User: How can an antibody grip a surface where exposed leucines, which favor burial, lie beside charged side chains that need water or a polar partner? The target is a 2Fe-2S iron-sulfur cluster binding domain-containing protein from a Gammaproteobacteria bacterium.

Target: MAETIHHVTVLPSGESFACTAQQSVLAAAHEANILISYSCRSGQCGSCMGKLLLGEIQYPAGLPDAISTAQAEAGYVLFCSAFATSDLTIELIEPEFAQD

Starting antibody Fv: VH: EVQLVESGGGVVQPGRSLRLSCAASGFALEFEDMHWVRQAPGKGPEWVAVIFTHISYAHSADSVKGRFTISRDNSFNTLYLQMNSLGPEDTAVYYCARLSAGFTRGKISSSFAFWGQGTLVTVSS VL: QSVLTQPPSVSGAPGQRVTISCTGSSSNIGGGYSVHWYQQLPGRAPKLLIFDNNQRPSGVPDRFSGSKSGTSASLAITGLQTEDEAYYYCQSVDPSLFAWVFGGGTKVTVL

Advisor: All structures and binding outcomes here are predictions from modeled complexes, not measurements. Numbering is sequential along each chain, and binder residues are marked heavy or light.

At the start, light V93, F98 and W100 gather around target L54. Light S34 and heavy K107 engage target E56, heavy D33 forms a salt bridge with target K51, and the CDR-H3 backbone pairs with that of target I57, Y59 and E73.

User: Is light S34D expected to keep, gain or lose binding?

Advisor: It is likely to lose binding, so the start remains the current lead. In CDR-L1, light S34 hydrogen-bonds to target E56 through both backbone and side chain. The aspartate candidate cannot be placed reliably, so repulsion between the acids is only an inference.

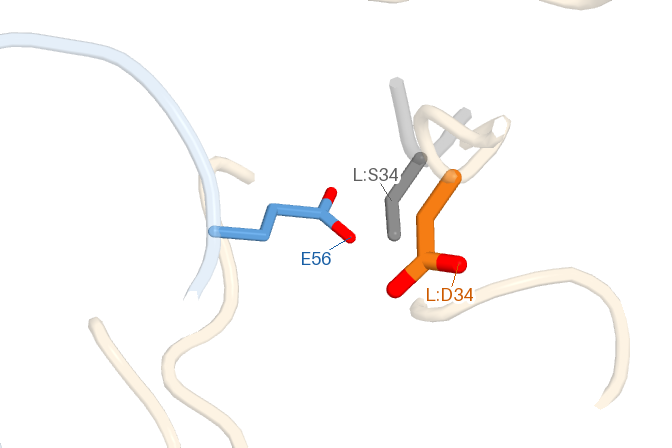
Light S34D beside target E56, with the old side chain gray, the new one orange and the target blue. Each close-up shows one of several predicted models, with close polar atoms joined by dashes; the discussion ignores those that don't recur across predictions.

User: Imagine only heavy S100N changes. How does affinity compare?

Advisor: Predicted affinity is comparable, and the lead stands. This CDR-H3 serine only grazes target E73, and asparagine finds no lasting contact, so little seems to be at stake in the exchange.

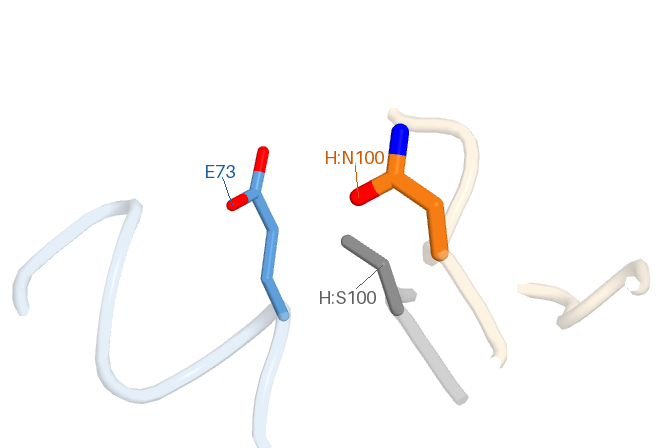
Heavy S100N near target E73.

User: With heavy S100K, does the binder hold on more firmly?

Advisor: Yes, it is predicted to, and this becomes the current lead. Lysine rests against target E73, while heavy F103 gains contact with target A72. A long, positive side chain plausibly suits this acidic helix, although no salt bridge appears.

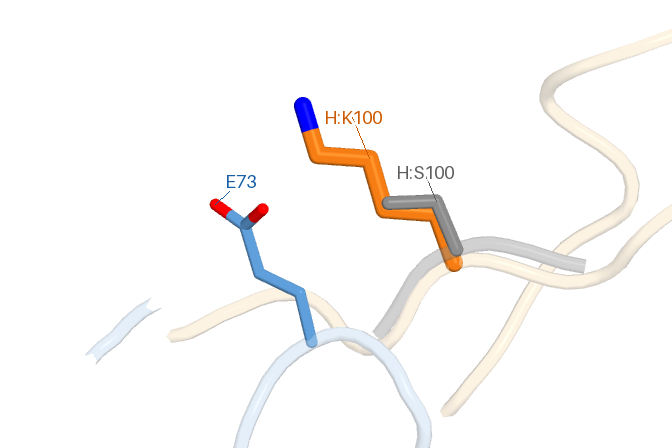
Heavy S100K near target E73.

User: Should light G31A keep, gain or lose binding?

Advisor: A gain is likely, and it is carried forward. The CDR-L1 glycine brushes target S86 and alanine has no stable contact at this stage, so contacts do not explain the result. Alanine may restrict a flexible loop.

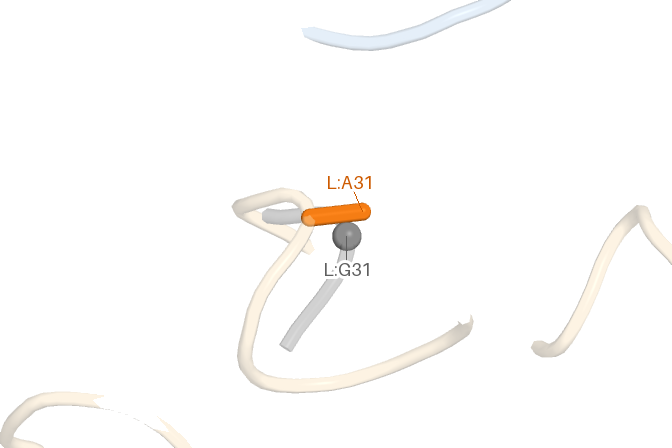
Light G31A, with no target residue close enough to draw.

User: How does affinity compare with heavy D33E + K107W?

Advisor: It is predicted to be far lower, and the pair is dropped. Heavy D33 in CDR-H1 and heavy K107 in CDR-H3 form salt bridges with target K51 and E56, respectively. The candidate has no trustworthy bound arrangement. Lengthening the acid or replacing the base could disrupt that pairing, but neither can be blamed alone.

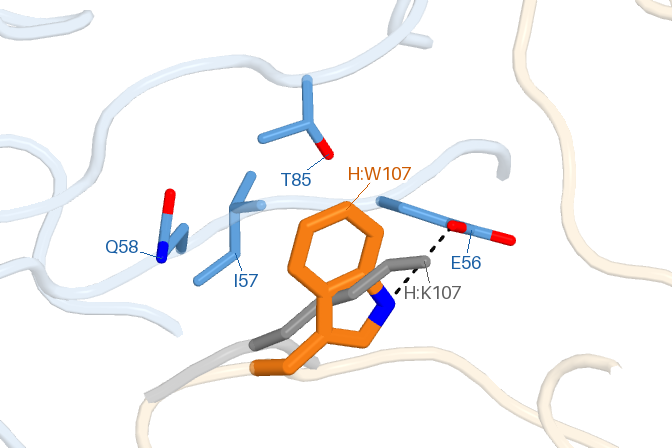
Heavy K107W with target E56, I57, Q58 and T85.

User: Does heavy F103Y + light V93A give a firmer hold?

Advisor: No, the modeled hold is about as firm, and the lead is unchanged. Heavy F103 lies against target A72 and E73, whereas tyrosine meets target L63 and hydrogen-bonds to its backbone. In CDR-L3, alanine gives up most of valine's contact with target L54.

Light F98 gains target T89, but heavy F31 leaves target F97, and heavy H54 loses hydrogen bonds to target Y76 and E91. Gains and losses may cancel.

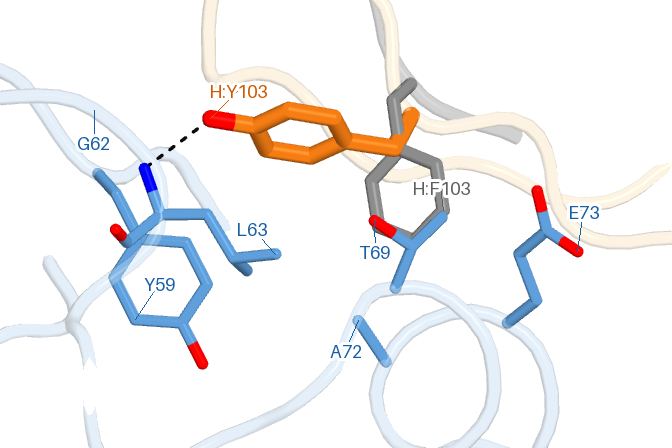
Heavy F103Y with target L63, T69, A72 and E73.

User: Is binding kept, gained or lost with heavy T53E?

Advisor: Some is likely lost, so threonine stays. This CDR-H2 residue hydrogen-bonds to target K51, while glutamate makes a salt bridge there and a hydrogen bond to target Y76. However, heavy F31 loses target F97, and heavy H54 loses its backbone hydrogen bond to target E91. The new bonds may not repay the cost of confining a charge near that acid.

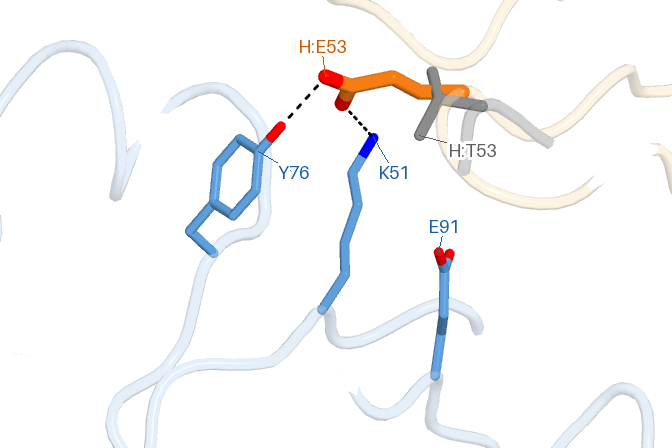
Heavy T53E with target K51, Y76 and E91.

User: Suppose the only difference is light F98I. Where does affinity stand?

Advisor: It is computed to be roughly unchanged, and the lead holds. The CDR-L3 phenylalanine covers target L11 and L54, while isoleucine just reaches the latter. Heavy F31 also loses target F97. These contacts appear dispensable here.

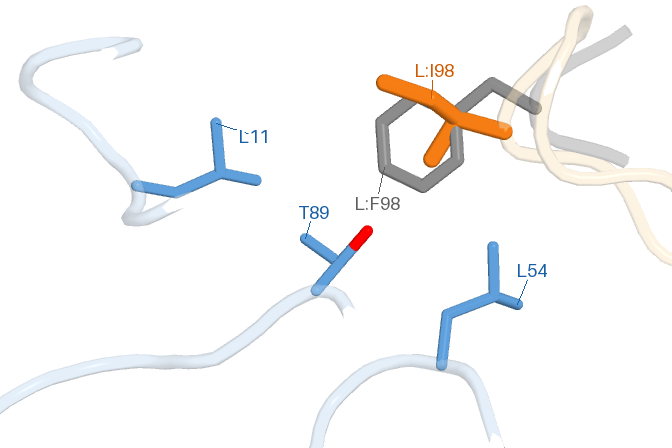
Light F98I with target L11, L54 and T89.

User: Would light Y33M hold the target more firmly?

Advisor: Yes, in the prediction, making it the current lead. The CDR-L1 tyrosine contacts target G55 and S86 and hydrogen-bonds to the backbone of target D87. Methionine instead lies along target G55 and E56, and light P95 now reaches target L54 and D87. A flexible side chain may let CDR-L3 settle closer, outweighing the loss of heavy F31's contact with target F97 and heavy H54's backbone bond to target E91.

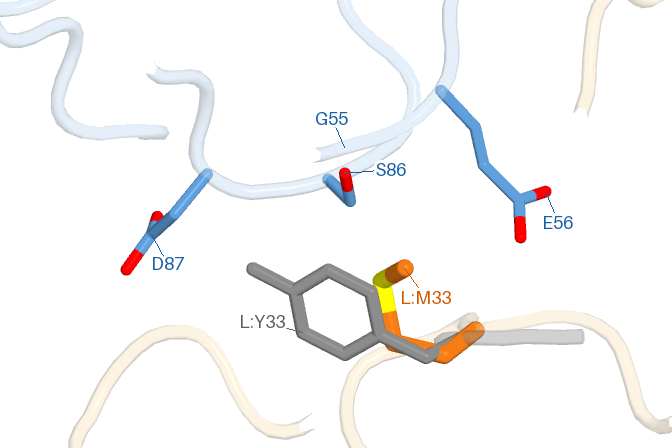
Light Y33M with target G55, E56, S86 and D87.

User: Is light W100I likely to keep, gain or lose binding?

Advisor: A large loss is expected, so tryptophan stays. Its ring, in CDR-L3, presses against target L54, while isoleucine makes no persistent contact. Heavy H54, I55 and K100 also lose their packing against target E91, L11 and E73, respectively. The ring may therefore support the seating of both chains.

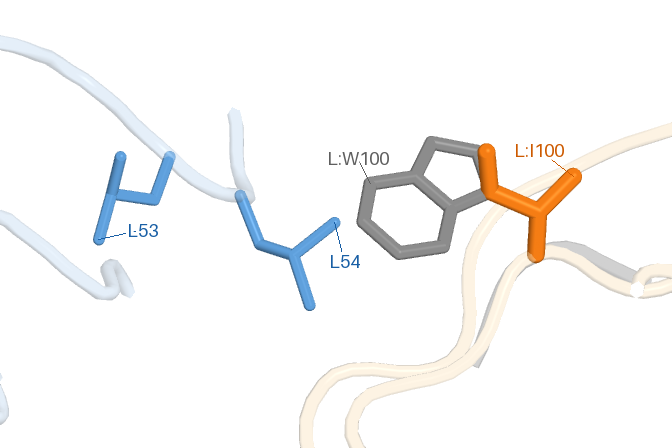
Light W100I with target L53 and L54.

User: Picture the current lead with heavy A101R. How does affinity compare?

Advisor: Predicted affinity is lower, and alanine is retained. Arginine spreads across target E73, A74 and G75 and still bonds to the backbone of target E73, but this CDR-H3 position's backbone-to-backbone bond is gone. Heavy H54 loses target Y76 and heavy I55 loses target L11, although light A31 and M33 gain target D87 and S86, respectively. The added bulk may tilt the binder.

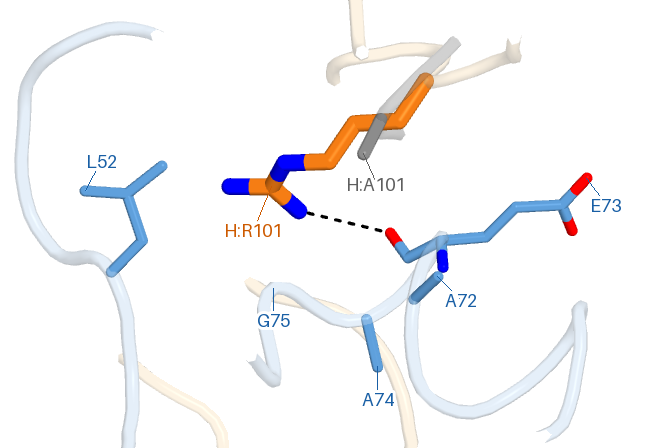
Heavy A101R with target A72, E73, A74 and G75.

User: Does light V93L make the grip firmer?

Advisor: No, the modeled grip is less firm, so valine stays. Leucine keeps the contact with target L54 and extends to target G55, while light M33 trades that glycine for target S86. The longer side chain may crowd its neighbor.

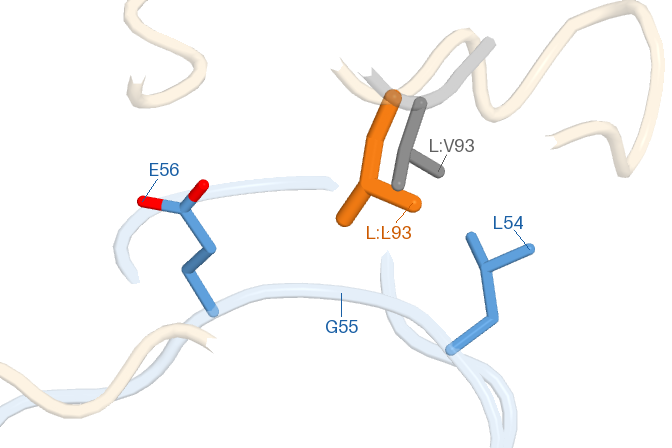
Light V93L with target L54, G55 and E56.

User: Should heavy G106N + light P95F keep, gain or lose binding?

Advisor: The pair is likely to gain binding and joins the current lead. In CDR-H3, asparagine preserves glycine's backbone bond to target Y59, adds packing against target Y59 and P60, and hydrogen-bonds to the latter's backbone. In CDR-L3, phenylalanine extends proline's coverage of target L54 and D87 to target G55 and L88.

Heavy F52, F103 and S109 gain interactions with target K51, T69 and E56, respectively, while heavy H54 and I55 give some up. Fuller surface coverage may explain the gain, but neither substitution is isolated.

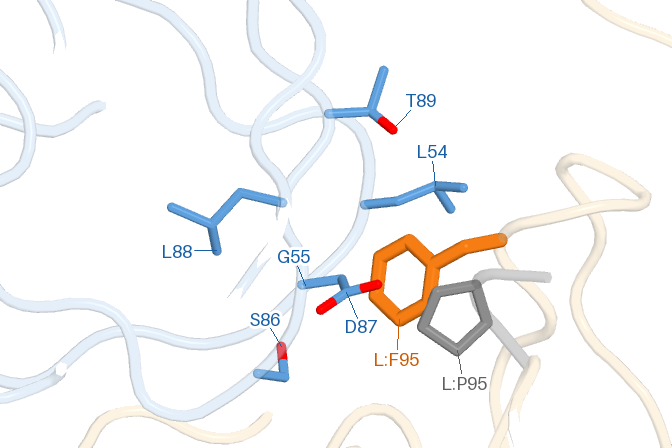
Light P95F with target L54, G55, D87 and L88.

User: What happens to affinity with heavy T53S + I108Y?

Advisor: It is predicted to be comparable, and neither is adopted. Serine hydrogen-bonds to target K51, which threonine now only skims. In CDR-H3, tyrosine keeps isoleucine's backbone bond to target I57 and contact with target Y59, adding target L63 and A72. Heavy F103, however, loses target T69, A72 and E73, suggesting that the rings compete for space.

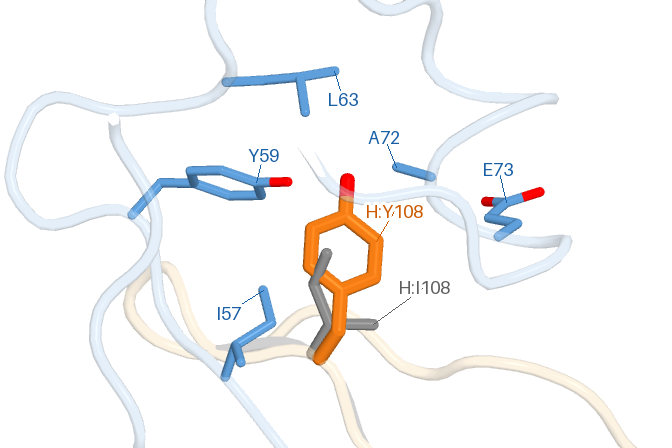
Heavy I108Y with target I57, Y59, L63, A72 and E73.

User: With heavy S110T + light F98W, is the hold firmer?

Advisor: No, it is expected to be about as firm, leaving the lead in place. Threonine loses the CDR-H3 serine's faint contact with target E56. Tryptophan covers target L11, L53 and L54, as phenylalanine does, and adds target T89, with no evident net benefit for the pair.

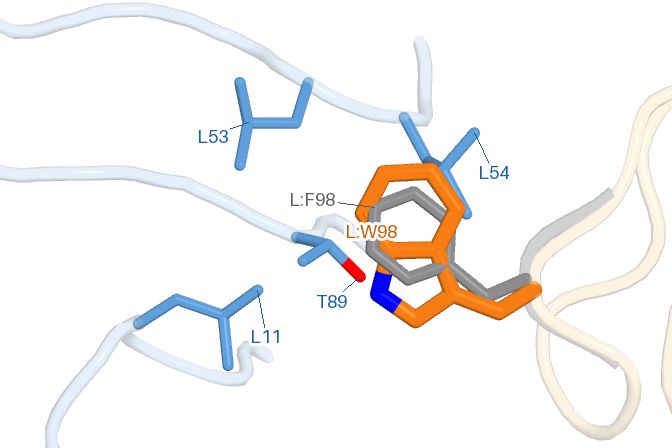
Light F98W with target L11, L53, L54 and T89.

User: Which design is best overall, and what does this target want?

Advisor: The best carries heavy S100K + G106N and light G31A + Y33M + P95F. It is predicted to bind far better than the start, with a confidently modeled interface.

Final design: VH: EVQLVESGGGVVQPGRSLRLSCAASGFALEFEDMHWVRQAPGKGPEWVAVIFTHISYAHSADSVKGRFTISRDNSFNTLYLQMNSLGPEDTAVYYCARLKAGFTRNKISSSFAFWGQGTLVTVSS VL: QSVLTQPPSVSGAPGQRVTISCTGSSSNIGAGMSVHWYQQLPGRAPKLLIFDNNQRPSGVPDRFSGSKSGTSASLAITGLQTEDEAYYYCQSVDFSLFAWVFGGGTKVTVL

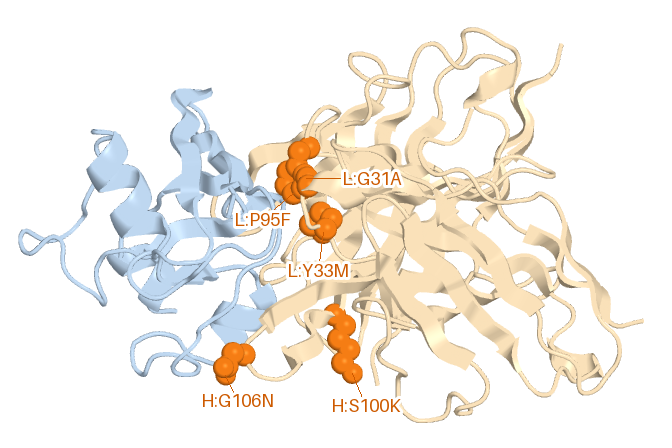
The whole final complex, target pale blue and binder pale orange, with side chains that differ from the start as orange spheres.

Around target L54 and G55, the predictions favor a fitted hydrophobic cover: the large ring of light W100, compact light V93 and flexible light M33. Aromatic light F95 and polar heavy N106 are supported only as a pair. Light position 98 is more tolerant, and light position 31 prefers alanine to glycine.

For the charged residues, they favor long, positive heavy K100 beside target E73 and neutral, hydrogen-bonding light S34 at target E56. They also favor retaining the salt bridges from heavy D33 to target K51 and heavy K107 to target E56, though these are only changed together. Heavy N106 and I108 maintain backbone pairing with target Y59 and I57.

They disfavor acids at light 34 and heavy 53, extra bulk at heavy 101 and light 93, and removing the ring at light 100. A new contact is best judged together with whatever its neighbors lose.